The starting design is a 113-residue nanobody modelled against TrbC, a type-F conjugative transfer pilin assembly protein from Glaesserella parasuis, or possibly one domain of it. Every structure and binding outcome here is computed, and nothing has been measured.

Target sequence: MSSSVYAKEFKATEPLNLSENEMAYFVSFSIPEQQIVTLIKAAERRNIPIYLNGLVKNDMGATAKAILYLAQKYDIKGVLVDPVRFQHYGINAVPALVKKCGDKFDLVVGNVDIDYALELIRTEGDCK

Starting nanobody: QVQLVESGGGLVQPGRSLRLSCAASGYTLSGFIVAWYRQAPGKQRELVASIDSDGDTDYADSVKGRFTISRDNGKNTVYLQMNSLKPEDTAVYYCNVNFAGYWGQGTQVTVSS

Computed backbone of the complex, before any changes:
Amino acid sequence: MSSSVYAKEFKATEPLNLSENEMAYFVSFSIPEQQIVTLIKAAERRNIPIYLNGLVKNDMGATAKAILYLAQKYDIKGVLVDPVRFQHYGINAVPALVKKCGDKFDLVVGNVDIDYALELIRTEGDCK
Amino acid sequence: QVQLVESGGGLVQPGRSLRLSCAASGYTLSGFIVAWYRQAPGKQRELVASIDSDGDTDYADSVKGRFTISRDNGKNTVYLQMNSLKPEDTAVYYCNVNFAGYWGQGTQVTVSS
């Protein structure tokens, strides 16, 4: 993630619209296009929101165009930009899956199938 | 559950103005980038204007100087003021929050003599 955080700050100190129970999937455009689209579609099928750590080239217009391009070319719905959520869950590597339950959360990092990640949480996590 | 409701569209003559509203329920807009897009019949959806949480804006070249995006965080609403409307502005207009996959039904703007 070469530049997304440091030039256009998000003002919130805590993620907006944080619920007691949520799942969140974290990706980056550093992941090759075909691969990131596969990951996005997998999360979409499970109604899991997908987050990016920042703006493309720290530019709103460039980010909107990039996401619209992927949405129209690959029939994805979209992705969210929420560096505060990355910080909140301590996301240092992508892709990563979070499952939150109340004040706790489980984190699975790595390029693994989302169903496999959910199974790891179910068998070994706090947010089964 | 997030609902985005666009309103304010209509049929107007060239040179006239319209003000579109984007209101959200179940989702706070104030900390996020909000953008207006439009889609004319037979064309792909295109970005029109965007505004960040600081009030910084960006516009498509085709609307610069004519359209103004603004936000009222107290009402959880974003606006698009469209002045000097032209027939090529005819489209369904959609607002979108934080580049998300939640799209409303949009609001139709038709500019015709």

Numbering runs sequentially along each chain, without an antibody scheme. The binder's CDR3 lies along a target strand, Val79 to Val81, and its Phe99 reaches toward Thr63, Ala64 and Ile67 on a target helix. Framework residues Tyr37, Gln44 and Leu47 meet the same helix. CDR1 touches the target's Leu16 and Asn17, while CDR2's Asp52 and Asp54 form salt bridges with the target's Lys8 and Lys11.

Each candidate is built on, and compared with, the best design so far, called the reference.

## Position 32

True or false: the Phe32→Asn candidate is predicted to bind less tightly than the starting design. False; it is predicted to bind far more tightly.

Both side chains touch the target's Leu16, but the neighbouring binder residue Gly31 now forms backbone hydrogen bonds with the target's Lys11 and Ala12. The smaller residue may let CDR1 settle closer. This candidate becomes the reference.

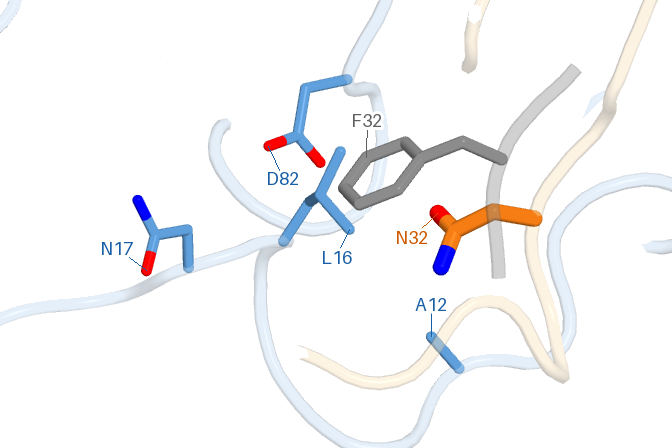
Phe32→Asn near the target's Ala12, Leu16 and Asn17, with the old side chain gray, the new one orange and target residues blue. In every panel, a dashed line is a polar contact in that particular model; the discussion ignores those that don't recur across predictions.

## Position 101

What does Gly101→Leu do to the predicted strength of the complex? It strengthens it.

In CDR3, glycine offers only a backbone hydrogen bond to the target's Val79. Leucine keeps that bond and nestles among the target's Ile67, Ala71, Ile76 and Lys77, apparently filling a largely hydrophobic space between helix and strand. The mutation is carried forward.

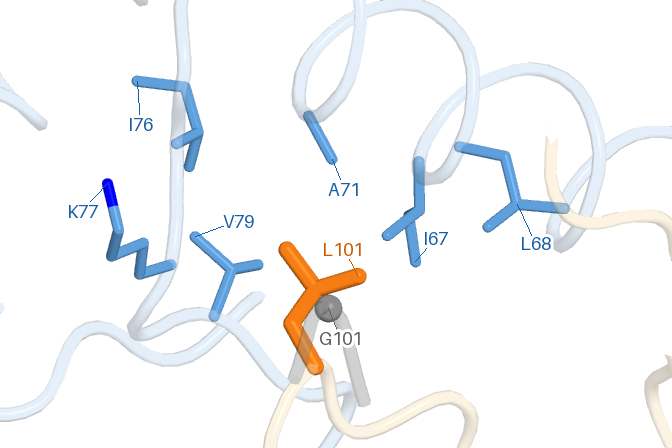
Gly101→Leu among the target's Ile67, Ala71, Ile76, Lys77 and Val79.

## Position 98

If we swap in Asn98→Tyr, is the binder expected to hold the target any differently? Yes, its predicted hold is much weaker.

The binder's Asn98 touches the target's Phe10 and hydrogen-bonds to the backbone of Val81 through both main chain and side chain. With tyrosine, no reliable complex emerges. The ring is probably too bulky to reproduce that close polar fit.

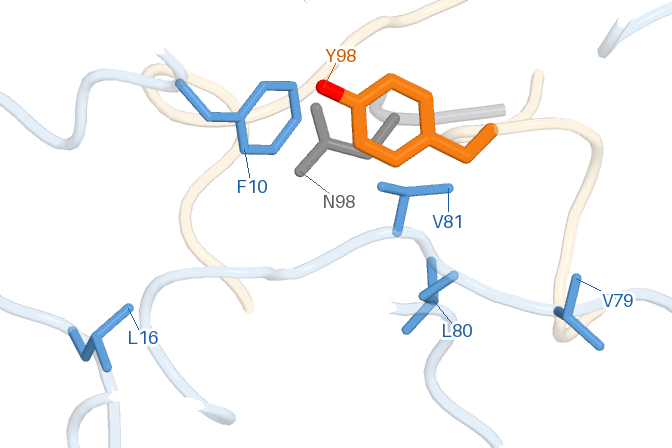
Asn98→Tyr beside the target's Phe10, Leu16 and Val79 to Val81.

## Position 50

Say we engineer Ser50→Pro into the binder: a gain, a loss or no real change in predicted binding? A large loss.

Either CDR2 residue rests against the target's Met60. With proline, however, the binder's Gly31 loses its backbone bonds and Ile33 leaves the target's Phe10. Proline's rigid ring and missing amide hydrogen may distort the binder enough to shift CDR1.

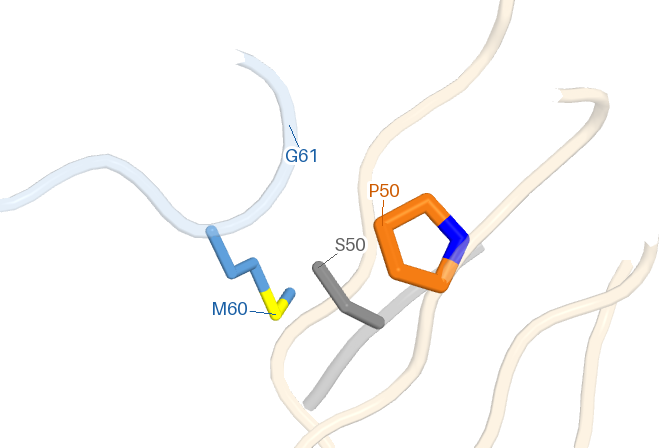
Ser50→Pro next to the target's Met60 and Gly61.

## Position 99

True or false: Phe99→Thr loosens predicted binding. True, and by a wide margin.

The binder's phenylalanine sits among the target's Leu55, Met60, Thr63, Ala64, Ile67 and Val81. The threonine candidate has no dependable placement, probably because a small polar side chain cannot fill this hydrophobic pocket.

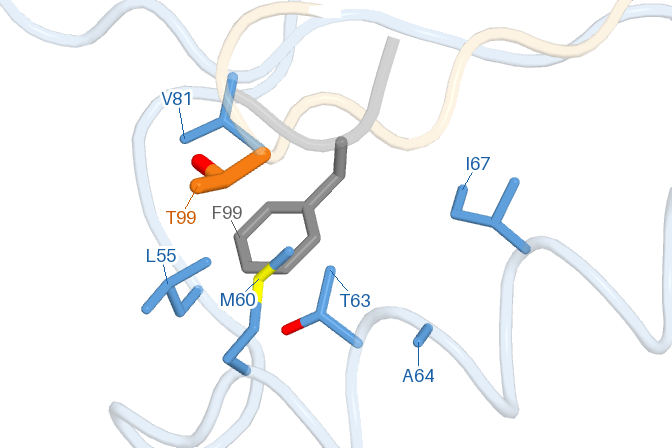
Phe99→Thr amid the target's Leu55, Met60, Thr63, Ala64, Ile67 and Val81.

## Positions 29 and 100

What do Leu29→Phe and Ala100→Ser together do to the modelled complex? They strengthen it.

Leu29, in CDR1, has no consistent target contact, and phenylalanine only grazes the target's Leu16. In CDR3, Ala100 leans on the target's Leu80, whereas serine merely brushes Val79 and Leu80. Elsewhere, the binder's Gln1 and Tyr27 pick up the target's Asn17. These modest contacts don't clearly explain the gain, and neither mutation can be credited alone. Both join the reference.

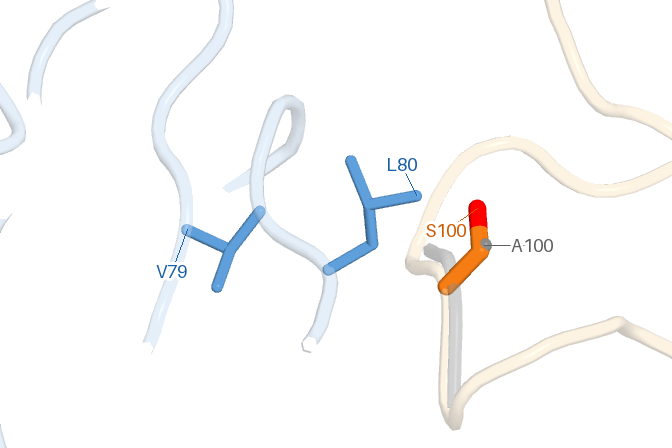
Ala100→Ser beside the target's Val79 and Leu80.

## Positions 27 and 33

With Tyr27→Asp and Ile33→Val in CDR1, does the predicted grip change? Yes, it slips badly.

Tyrosine lies against the target's Leu16 and Asn17, which aspartate fails to engage. Valine keeps isoleucine's contacts with the target's Phe10 and Met60 but misses Leu55, and the binder's Gly31 loses its backbone bonds. Both mutations remove nonpolar surface, so either could be responsible.

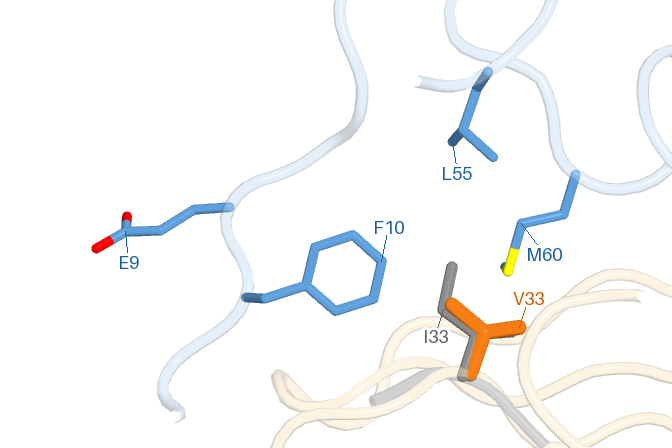
Ile33→Val near the target's Glu9, Phe10, Leu55 and Met60.

## Position 101

Suppose we introduce Leu101→Arg: does predicted binding rise, fall or stay level? It falls steeply.

Of the binder leucine's target partners, arginine keeps only Lys77, giving up the hydrophobic contacts and the backbone bond to Val79. A charged group is costly to bury, and a neighbouring lysine is unlikely to welcome another positive charge.

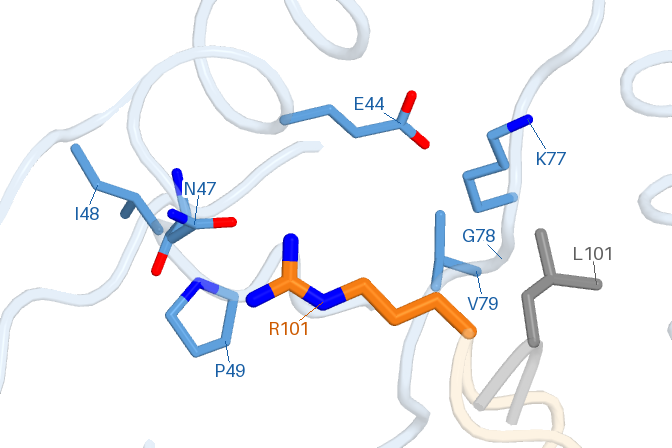
Leu101→Arg with the target's Pro49, Lys77, Gly78 and Val79.

## Position 98

True or false: the Asn98→Met candidate is expected to bind less tightly than the reference. True, far less tightly.

Its position on the target becomes uncertain. Methionine is more flexible than tyrosine, but it cannot donate asparagine's side-chain hydrogen bond to the target's Val81 backbone, which may be what this spot needs.

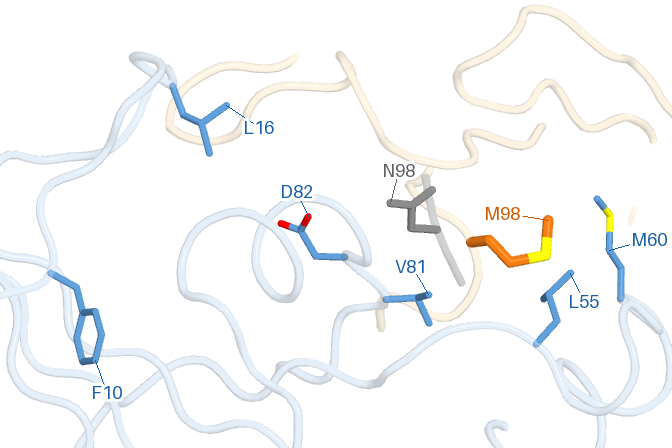
Asn98→Met near the target's Phe10, Leu16, Val81 and Asp82.

## Positions 27 and 102

How do Tyr27→Phe and Tyr102→Leu affect the predicted strength of the complex? They weaken it greatly.

In the reference, the binder's Tyr27 covers the target's Leu16 and Asn17, while its Tyr102 touches Gly78 and Leu80 and hydrogen-bonds to the Gly78 backbone. Both mutations remove a hydroxyl, but the candidate yields no trustworthy arrangement from which to judge the cause.

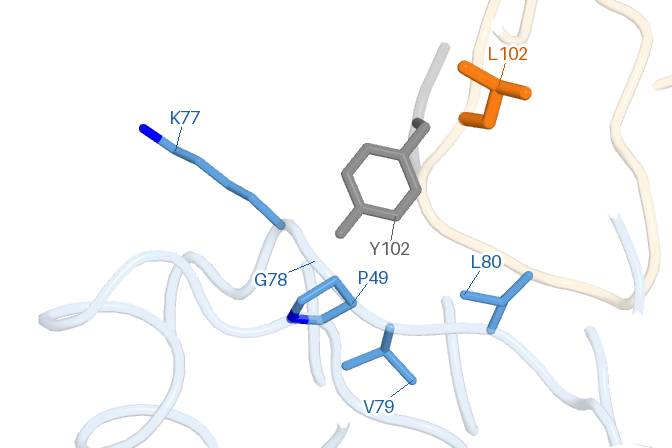
Tyr102→Leu, laid onto the earlier design's pose, near the target's Pro49 and Lys77 to Leu80.

## Position 53

If we swap in Ser53→Lys, does the modelled binder hold on any differently? Yes, it loses much of its hold.

This CDR2 serine hydrogen-bonds to the backbone of the target's Glu9 and touches Lys11. Lysine finds no lasting partner, and the salt bridge from the binder's Asp54 to the target's Lys11 disappears. A long, positive side chain seems ill-suited to a close fit beside another lysine.

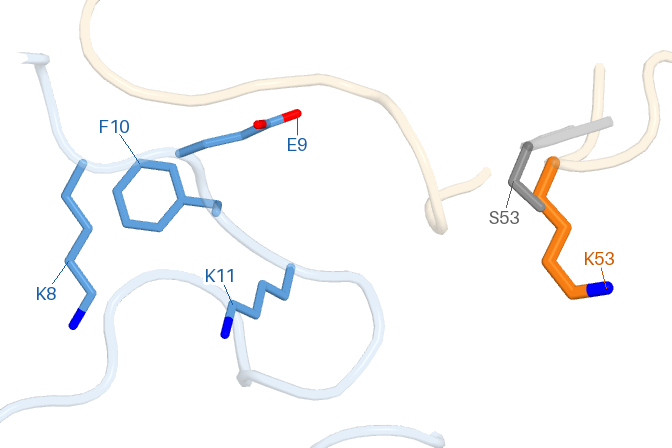
Ser53→Lys alongside the target's Lys8, Glu9, Phe10 and Lys11.

## Positions 27 and 31

Say we make Tyr27→His and Gly31→Val: is that a predicted gain, a loss or neither? A loss.

Histidine gives up tyrosine's contacts with the target's Leu16 and Asn17. Valine touches the target's Lys11 and Ala12 and keeps glycine's backbone bond to Lys11, but loses the one to Ala12. Either change in CDR1 could account for the decline.

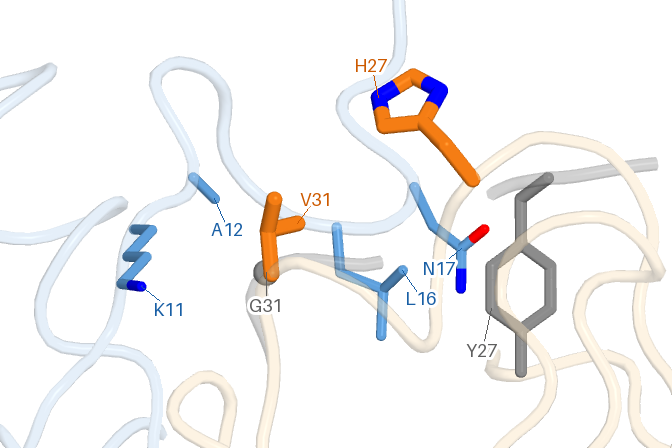
Gly31→Val and Tyr27→His with the target's Lys11, Ala12, Leu16 and Asn17.

## Positions 33 and 100

True or false: Ile33→Pro with Ser100→Ala lowers predicted binding. True, sharply.

Proline keeps the target's Met60 but loses Phe10 and Leu55, while alanine, like serine, only skims the target strand. The binder carried Ala100 in earlier references, so proline is the likelier cause, though this pair does not isolate it.

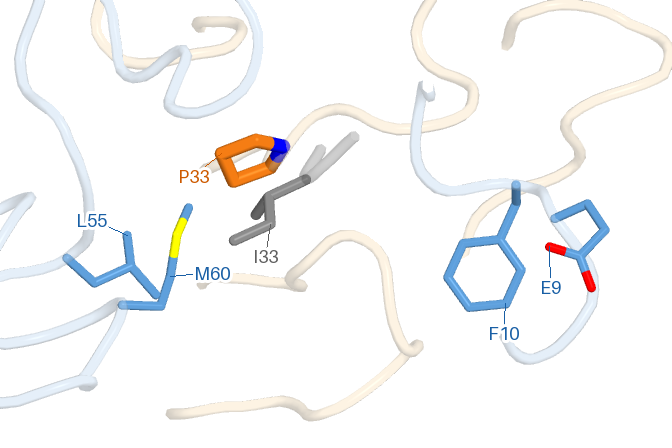
Ile33→Pro near the target's Glu9, Phe10, Leu55 and Met60.

## Position 100

What does Ser100→Gln do to the computed strength of the complex? It weakens it substantially.

Glutamine makes fuller contact with the target's Leu80 than serine does, yet the binder's Gln1, Val2 and Tyr37 lose the target's Asn17, Leu16 and Ala64, respectively. The longer side chain may nudge the whole binder out of position.

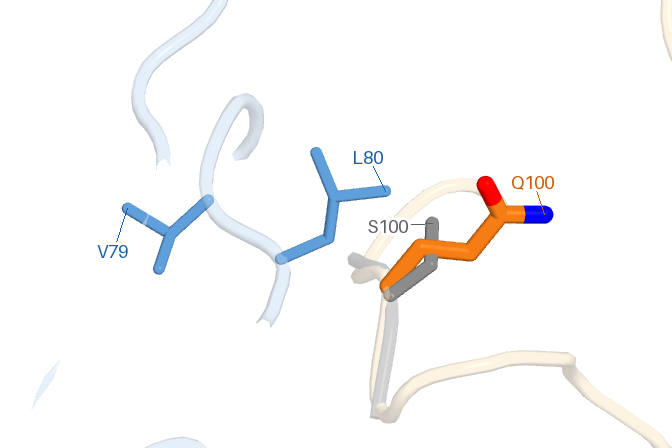
Ser100→Gln beside the target's Val79 and Leu80.

## Positions 27 and 32

With Tyr27→His and Asn32→Phe, should we expect a different hold on the target? Yes, a weaker one is predicted.

Histidine only brushes the target's Asn17 and loses Leu16. The restored phenylalanine presses against the target's Ala12 and Leu16, which asparagine touches lightly. The decline fits the earlier preference for Asn32 in the binder, but the histidine could also contribute.

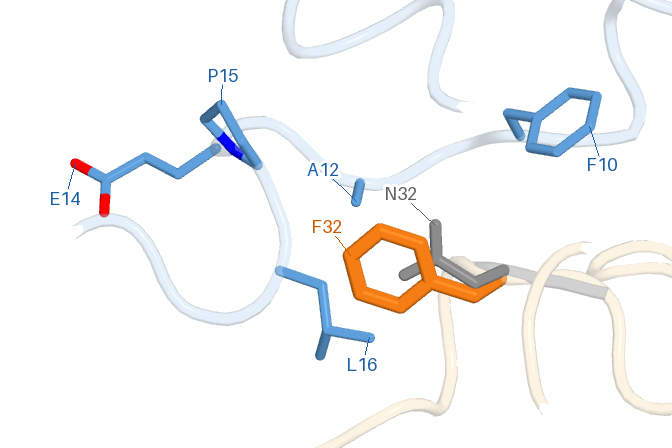
Asn32→Phe among the target's Phe10, Ala12, Glu14, Pro15 and Leu16.

## Position 101

Suppose we build in Leu101→Asn: does predicted binding improve, decline or hold steady? It declines heavily.

The binder no longer has a convincing placement. Asparagine is close to leucine in size, so its polar amide is probably what clashes with the greasy surroundings of the target's Ile67, Ala71 and Ile76.

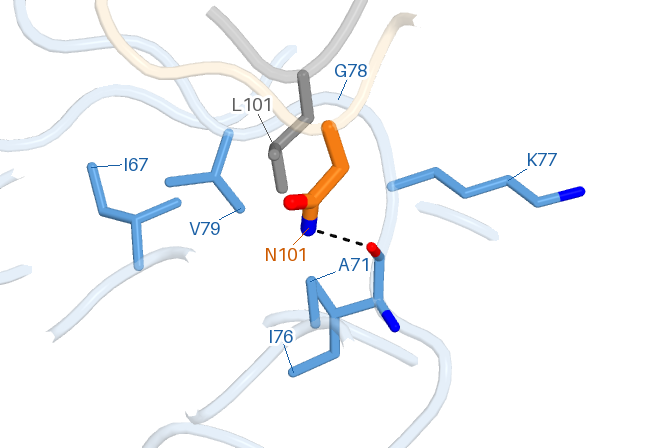
Leu101→Asn among the target's Ile67, Ala71 and Ile76 to Val79.

## Position 98

True or false: the Asn98→Val candidate is predicted to bind more weakly than the reference. True, much more weakly.

Once more the complex cannot be modelled with confidence. Valine is compact, so bulk alone seems insufficient to explain this binder position. Like tyrosine and methionine, it lacks the amide that reaches the target's Val81 backbone.

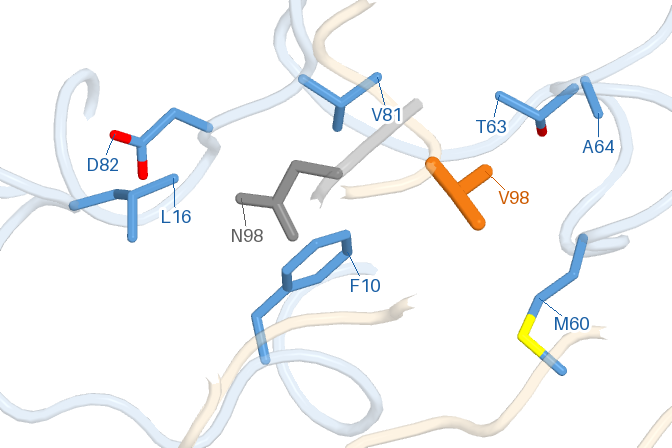
Asn98→Val, laid onto the earlier design's pose, near the target's Phe10, Met60, Val81 and Asp82.

## Position 102

What does Tyr102→Asn do to predicted binding? Nothing notable, and the reference stays.

Asparagine drops the binder tyrosine's contacts with the target's Gly78 and Leu80, including the hydrogen bond, so these appear dispensable. That casts some suspicion on Tyr27→Phe in the earlier pair, although Leu102 is never tested alone.

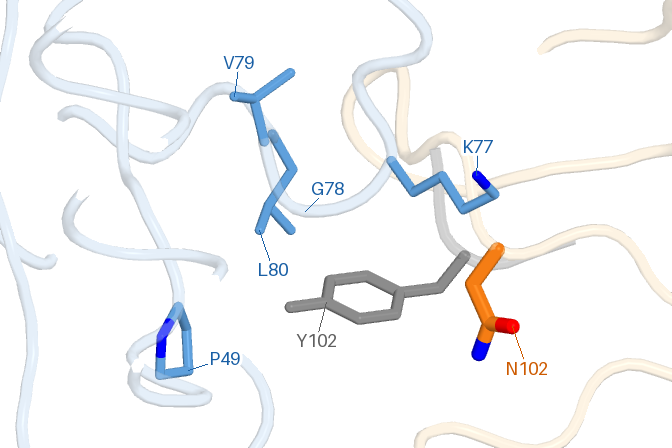
Tyr102→Asn near the target's Pro49 and Lys77 to Leu80.

## What this target wants

The best design carries Leu29→Phe, Phe32→Asn, Ala100→Ser and Gly101→Leu. It has a confidently modelled interface and is predicted to bind far better than the start.

Final sequence: QVQLVESGGGLVQPGRSLRLSCAASGYTFSGNIVAWYRQAPGKQRELVASIDSDGDTDYADSVKGRFTISRDNGKNTVYLQMNSLKPEDTAVYYCNVNFSLYWGQGTQVTVSS

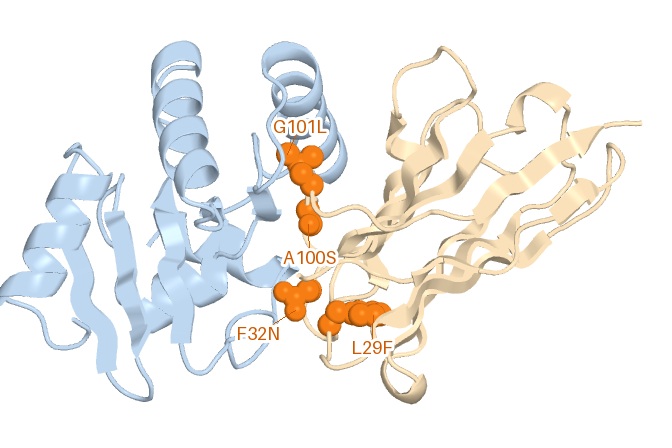
The whole final complex, with the target pale blue, the binder pale orange and side chains that differ from the start as orange spheres.

The predictions favor a CDR3 that bonds to the target's Val79 to Val81 strand while filling the hydrophobic space beside it. That means Asn98 for its amide, a large nonpolar Phe99, a small residue at 100 and an aliphatic Leu101. Position 102 appears more forgiving.

In CDR1, they favor asparagine over phenylalanine at 32, with Gly31 bonded to the target's backbone. Tyr27 and Ile33 look worth keeping, though both are changed only in paired mutations. In CDR2, serine is preferred at 50 and 53.

The changes to avoid, by these predictions, are polar or charged side chains at binder positions 99 and 101, loss of the amide at 98, a long side chain at 53 or 100, and proline at 50 and probably 33.